# Shaping a nanobody against a histidine phosphatase family protein

The target is a histidine phosphatase family protein from Candidatus Uhrbacteria.

Target sequence: MNYNFTDSVLLVIRHGEFDKFGRMTEDSFKQALSFGQTHLSNITLAGVVISEKIRTLITAATICRGGGAQTDSGFCSLHDSGSDDIAQIKTELIKICLQIIDKNKKGVGGNLLMVTHLPILIAINKEAGGNSALVFPPLSGLMINLDPLSGKFTIIERMC

Starting nanobody, numbered sequentially along the chain: EVQLVESGGGLVEAGGSLRLSCVASGLTRRLYAMAWFRQVPGQEREFVSHINMVTGSTYYADSVKGRFTISRDNAKNAMYLQMNELKPDDTAVYYCAAHQGLRNNYFEPDGYDFWGQGTQVTVSS

Modelled complex:
Amino acid sequence: MNYNFTDSVLLVIRHGEFDKFGRMTEDSFKQALSFGQTHLSNITLAGVVISEKIRTLITAATICRGGGAQTDSGFCSLHDSGSDDIAQIKTELIKICLQIIDKNKKGVGGNLLMVTHLPILIAINKEAGGNSALVFPPLSGLMINLDPLSGKFTIIERMC
Amino acid sequence: EVQLVESGGGLVEAGGSLRLSCVASGLTRRLYAMAWFRQVPGQEREFVSHINMVTGSTYYADSVKGRFTISRDNAKNAMYLQMNELKPDDTAVYYCAAHQGLRNNYFEPDGYDFWGQGTQVTVSS
């Protein structure tokens, strides 16, 4: 593959809170809209990564609505292995990132939104060398640089 | 307020070398990337080189590959451009650019939030 600038910025966010009826709580809905407005205004996302759980999709869509963010590749589901095994997560995430790079601007990395679960976010933080004492309430996470050729995660900053 | 200050420009004969510097100040957040652009009067700003301030990854325009080297010093929030084997076609104002977060286009000027004043590089005959 012909890669000219493959580094991608991955915005990794814990899904919002949902009530017992499967609806996003009013507070999480407001937080997700505000998060999108703050961080994604006028941003084109190369892709959105979610899990098979509906709460990640609803959270991601709400964040995108808040920022008016558009996505070139639509939503991609991360394979759910039932595990926070970072090697499996990295393998699947790298595949998704390379597919997005191939489809968008050949050889160019992009901006990715990933809405995920707490154990996966903790594993990504650890893999990226982040502070192990960090806590991630709903709608918080990390902005990381992902090099899909090396598979290296590097923390840019914490996201609230 | 973030400020970028370039230095190191000047007059040099063809085949010579120059080293440009750009130092960032006023940072409350980490820079994600810094870049060099250049501009000849009457033309659009042209991408020269990019450095990822987080990873150190570097990228070059084809016209400067092998002759120019971009580098960083994160302790000083600085980047440098070593320009070797200079040609008259390299004559331009060189601008330092930077950004702190998500952006849509790293090879175009609208992908950067902060800009320096520019430093003139003139390569003679």

All structures here are computed, so every effect on binding is a prediction rather than a measurement.

## CDR2 and CDR3

What does V54A do in the nanobody's CDR2?

Prediction: It is expected to reduce affinity. Val54 rests against target Thr154 and Ile156, and with alanine the complex cannot be modelled reliably. The smaller side chain probably covers too little of this strand.

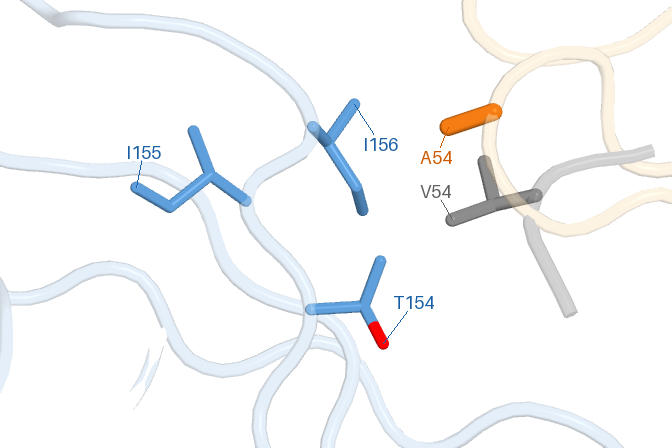
V54A beside target Thr154, Ile155 and Ile156, with the old side chain gray, the new one orange and target residues blue. Dashes in these pictures mark polar contacts in a single prediction; the text goes by what most predictions agree on, which may be fewer bonds.

What if two aromatic residues become aliphatic, with Y59L+F107I?

Prediction: The pair is predicted to weaken binding. Both original rings lie against target Phe5, and binder Tyr59 also meets target Asn4. The variant has no dependable placement, and either mutation could be responsible.

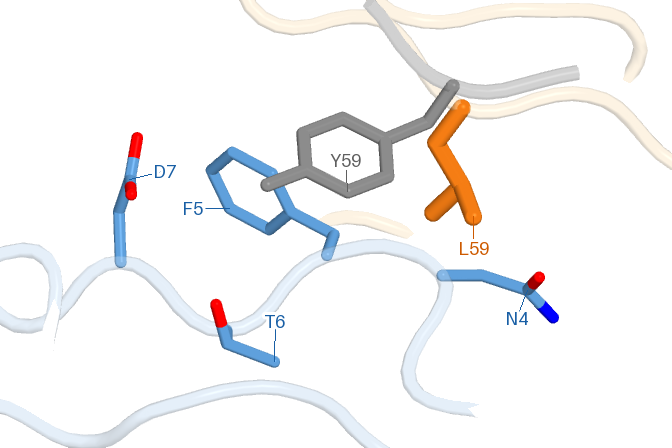
Y59L near target Asn4, Phe5 and Asp7.

How does N104R fare in CDR3?

Prediction: This mutation is predicted to strengthen binding, and the variant becomes the running best. Asn104 hydrogen-bonds to the target backbone at Asn42 and Thr44 and leans on Ile43, whereas arginine only grazes Ile43.

The benefit may come from its neighbours. Binder Leu102 now reaches target Met143, and binder Arg103 gains contact with target Val9 and a hydrogen bond to the Asp7 backbone. Binder Asn52, however, loses its bond to target Asn145.

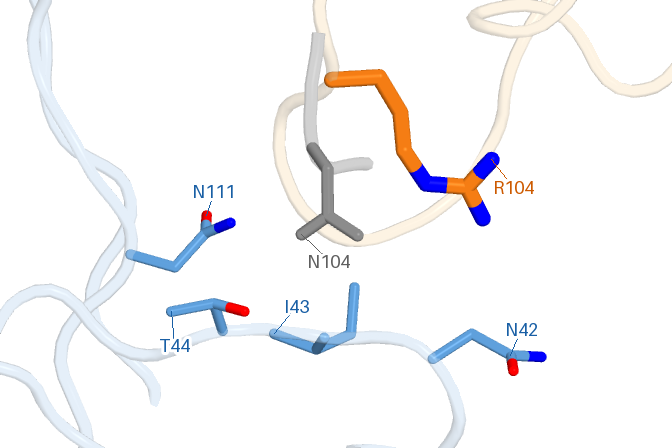
N104R with target Asn42, Ile43 and Thr44.

## The middle of CDR3 and its neighbours

What follows from L102I+R103Y?

Prediction: Together they are expected to reduce affinity. Ile102 keeps leucine's contacts with target Ile43 and Asn111 but loses Val9, Leu11 and Met143. Tyr103 gives up arginine's hydrogen bonds to the target backbone at Phe5, Asp7 and Gly109. Poorer filling of the hydrophobic patch is a plausible cause, though the two effects cannot be separated.

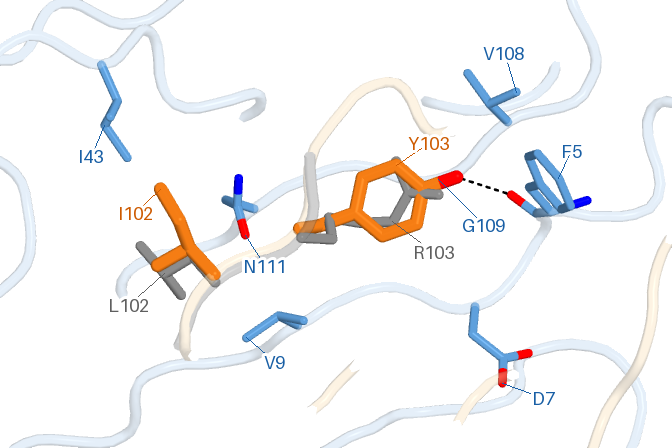
L102I+R103Y among target Val9, Ile43, Gly109 and Asn111.

And R103L on its own?

Prediction: Binding is predicted to stay about the same, and the running best keeps Arg103. Leucine loses arginine's side-chain hydrogen bonds but still nestles against target Ser8, Val9, Gly110 and Asn111, and its backbone still bonds to Asn111. Fit may matter more here than charge.

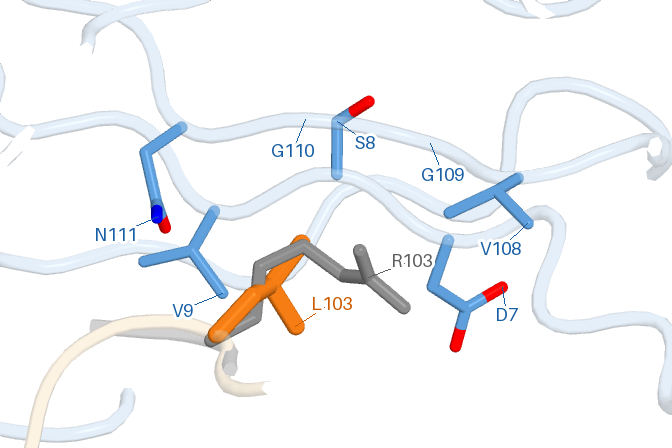
R103L with target Ser8, Val9, Gly110 and Asn111.

What happens with Y59I+G101T, spanning CDR2 and CDR3?

Prediction: These mutations are predicted to weaken binding greatly. In the running best, Tyr59 sits against target Tyr3 and Phe5, while Gly101 just brushes target Met143. The variant yields no trustworthy complex, so its new contacts are unknown.

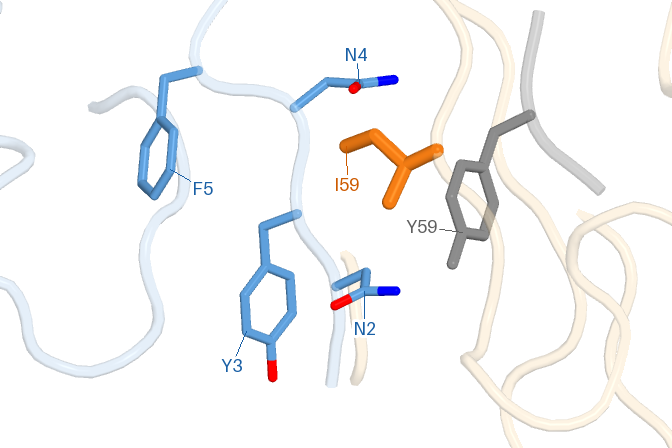
Y59I near target Tyr3, Asn4 and Phe5.

How does the pairing behave with a ring at position 59, as Y59H+G101T?

Prediction: It too is expected to reduce affinity sharply, again with no reliable placement. Suspicion falls on the shared threonine, which could crowd target Met143 or restrict the loop's backbone. Both variants also remove Tyr59, however, so the cause remains open.

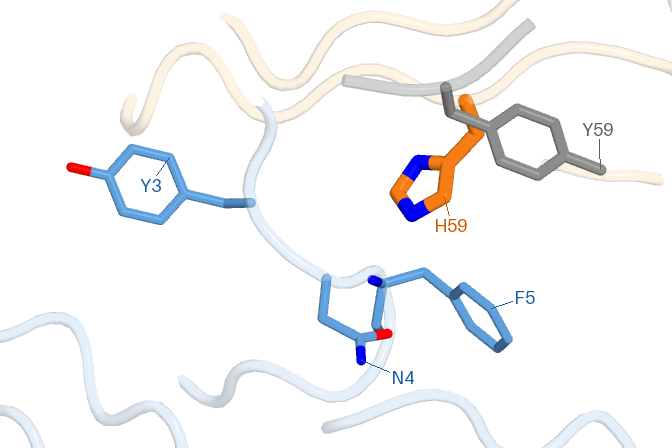
Y59H beside target Tyr3, Asn4 and Phe5.

What comes of removing a CDR3 side chain altogether, with F107G?

Prediction: The mutation is expected to enhance affinity and joins the running best. Phe107 presses against target Phe5, whereas glycine only skims Tyr3 and Phe5. That lost contact does not explain the gain. Perhaps the loops settle differently, since binder Asn52 recovers its hydrogen bond to target Asn145.

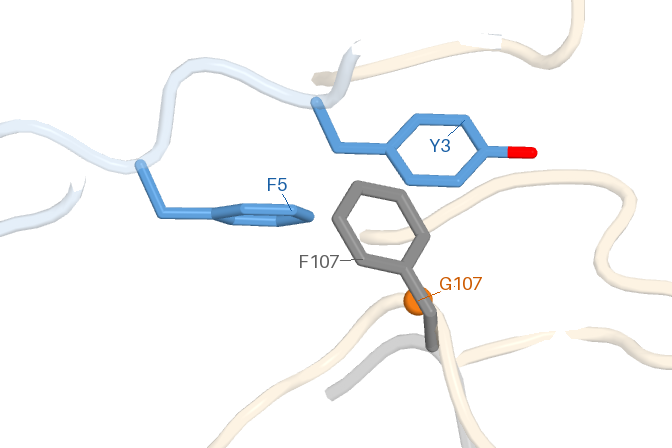
F107G with target Tyr3 and Phe5.

Where does G101R+R103K lead?

Prediction: This pair is predicted to weaken binding severely. Beforehand, Gly101 lies lightly against target Met143 and Arg103 bonds to the target backbone; afterwards, no convincing arrangement emerges. Every variant replacing Gly101 fares badly, suggesting little room there, although none changes it alone.

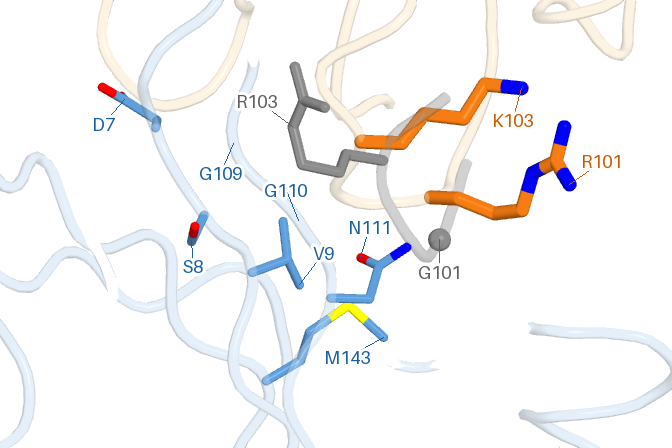
G101R+R103K laid onto the earlier design's pose, near target Asp7, Val9, Asn111 and Met143.

## CDR1 and CDR3

What does reversing a CDR1 charge with R29E do?

Prediction: The reversal is expected to reduce affinity greatly. Arg29 forms a salt bridge with target Glu157, and the glutamate variant cannot be placed with confidence. Repulsion between the two acidic side chains is the likely reason.

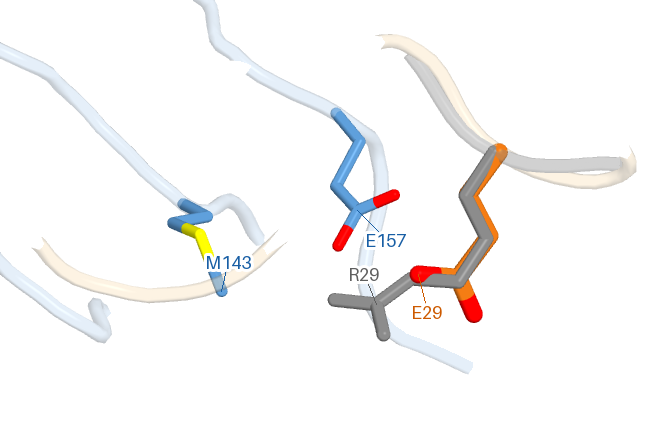
R29E laid onto the earlier design's pose, beside target Met143 and Glu157.

What if the CDR3 arginine moves along the loop, through R103L+Y106R?

Prediction: The move is predicted to strengthen binding, and both mutations enter the running best. Leu103 sheds arginine's side-chain hydrogen bonds but fits against target Ser8, Val9, Gly110 and Asn111. Arg106 keeps tyrosine's contact with target Phe5, takes over the bonds to the Phe5 and Asp7 backbone, and adds a salt bridge to Asp7. Because R103L alone is neutral in an earlier design, Arg106 probably supplies the gain.

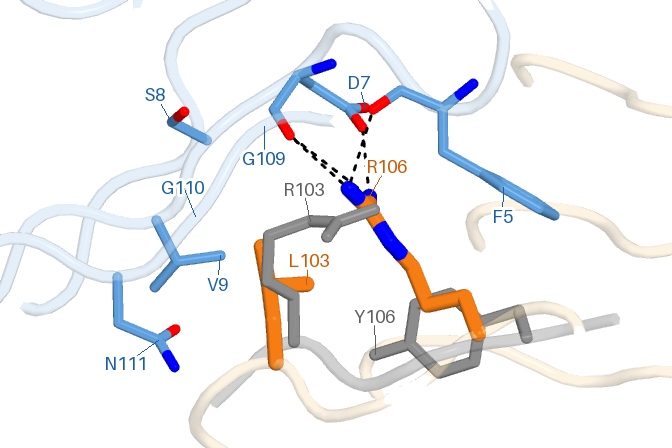
R103L+Y106R among target Phe5, Asp7, Val9 and Asn111.

How does R29K, which keeps the positive charge, compare?

Prediction: Lysine is expected to reduce affinity. Arginine's salt bridge with target Glu157 dwindles to a glancing contact, suggesting that its longer reach and forked tip matter alongside its charge.

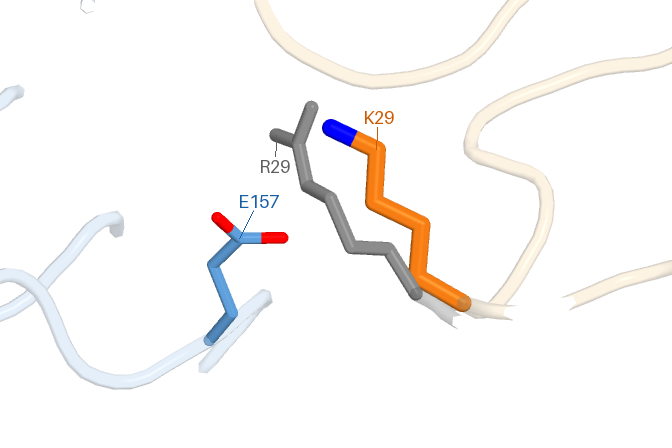
R29K beside target Glu157.

What about a smaller residue in CDR1 and a larger one in CDR3, Y32T+L102F?

Prediction: The combination is predicted to weaken binding substantially. Tyr32 covers target Val9, Asn145 and Ile156 and hydrogen-bonds to Asn145, while threonine scarcely reaches Ile156. Phe102 adds target Leu11 and Leu40 to leucine's contacts, but the nanobody shifts: its Phe47 and His50 leave target Phe5, and its Asn52 loses a bond to target Asp7. More contact at one position can accompany a poorer interface overall.

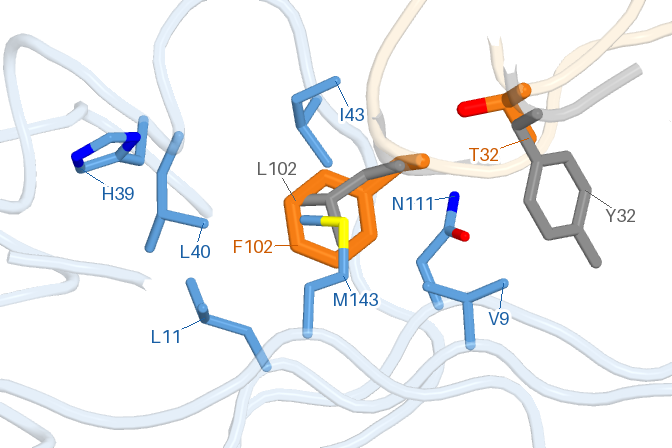
Y32T+L102F with target Val9, Leu11, Leu40, Ile43 and Met143.

What happens when two arginines become neutral residues, in R29S+R106M?

Prediction: This is expected to reduce affinity steeply. Ser29 hardly meets target Glu157, and Met106 retains only the packing against target Phe5, so both salt bridges disappear. Binder Asn52 also loses its bonds to target Asp7 and Asn145. Each mutation may contribute.

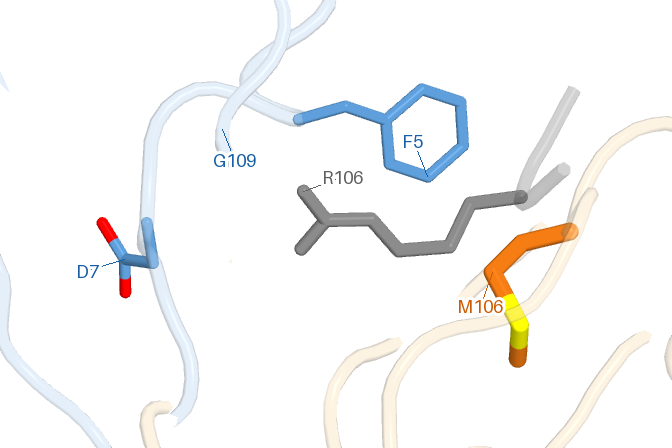
R106M near target Phe5, Asp7 and Gly109.

## Around the target's C-terminal strand

How does V54A fare in the present running best?

Prediction: Once more it is predicted to weaken binding. Alanine makes only faint contact with target Thr154 and Ile156, where valine sits snugly. Binder Thr55 gains contact with target Thr154, apparently too little to compensate.

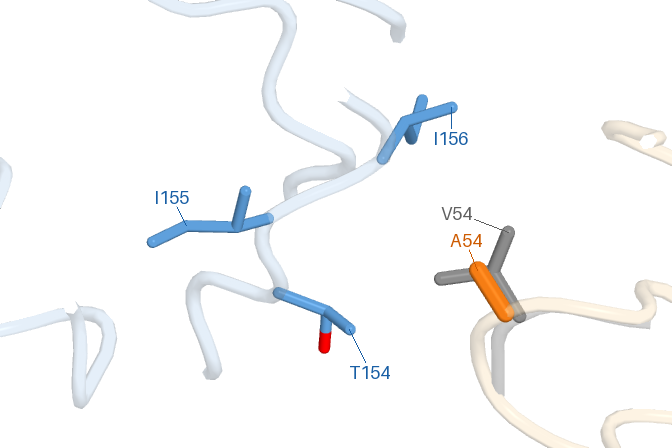
V54A with target Thr154, Ile155 and Ile156.

What is the effect of T55I+Y59L in CDR2?

Prediction: The two are expected to reduce affinity by a wide margin. Ile55 keeps threonine's contact with target Asn145 and adds Thr154, but Leu59 finds no lasting partner where tyrosine meets target Asn4 and Phe5. Binder Phe47 and His50 also leave target Phe5, and binder Asn52 loses its bond to target Asn145. A loosened hold on the target's N-terminal loop may be the main cost.

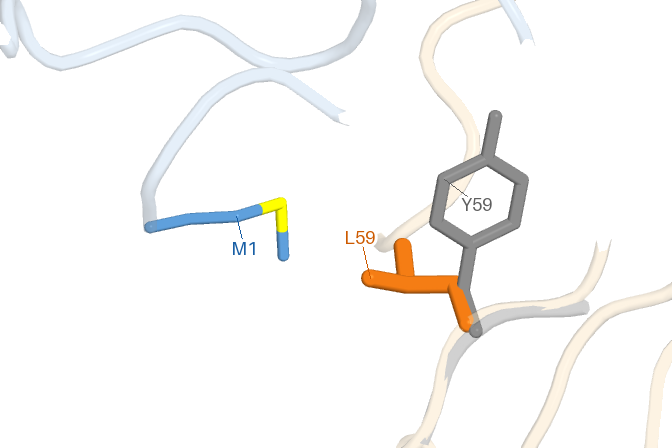
Y59L near target Met1, with the old binder laid onto the new pose.

What results from R30P+R104N, which puts proline in CDR1 and restores the CDR3 asparagine?

Prediction: This variant is predicted to strengthen binding and becomes the running best. Arg30's hydrogen bond to the target Ile155 backbone gives way to proline resting on target Glu157. Arg104 only brushes target Asn42 and Ile43, and Asn104 makes no persistent contact. Binder Phe47 also leaves target Phe5, and binder Asn52 loses its bond to target Asp7. The contacts do not readily explain the gain; proline might stiffen CDR1 helpfully, but its effect is not isolated.

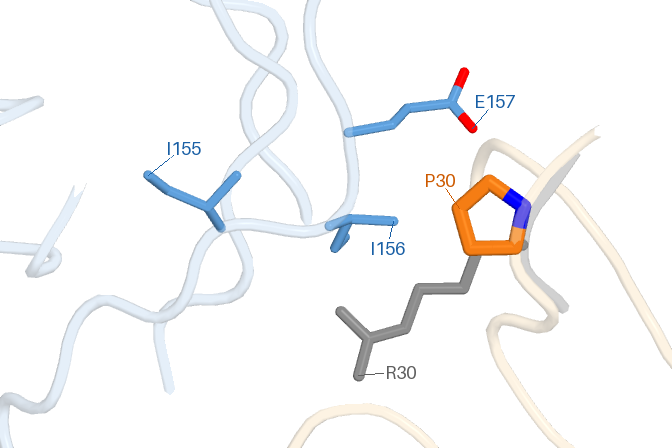
R30P beside target Ile155, Ile156 and Glu157.

## The whole interface

The best design overall carries R30P+R103L+Y106R+F107G, with position 104 back to asparagine. Its interface is modelled with confidence, and the mutations together are expected to enhance affinity greatly over the start.

Final sequence: EVQLVESGGGLVEAGGSLRLSCVASGLTRPLYAMAWFRQVPGQEREFVSHINMVTGSTYYADSVKGRFTISRDNAKNAMYLQMNELKPDDTAVYYCAAHQGLLNNRGEPDGYDFWGQGTQVTVSS

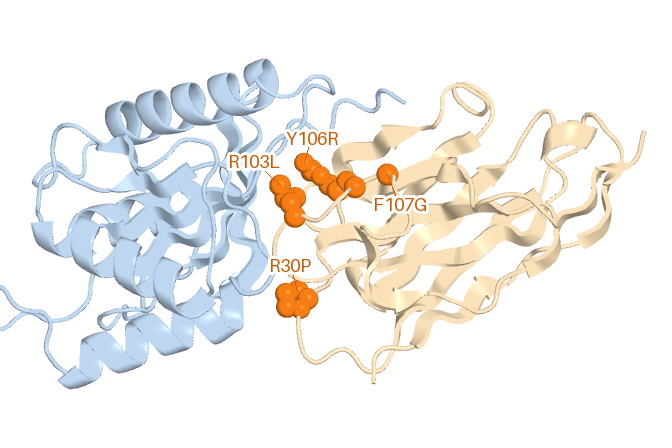
The final complex, with the target pale blue, the binder pale orange and side chains that differ from the start as orange spheres.

What does this target want from a binder? The predictions favor arginines at binder positions 29 and 106, paired with target Glu157 and Asp7. They also favor nonpolar packing: binder Leu102 on the target patch of Val9, Leu11, Ile43 and Met143, and binder Val54 on target Thr154 and Ile156. Leucine serves at 103, whose backbone bonds to target Asn111. Glycine is preferred to phenylalanine at 107, and proline is accommodated at 30.

On the less certain evidence of paired mutations, the predictions favor keeping binder Tyr32 against target Val9, Asn145 and Ile156, binder Tyr59 against target Phe5, and glycine at 101. They argue against shrinking Val54 or replacing Arg29, even with lysine, and against changes that add local contact while pulling the binder away from target Phe5.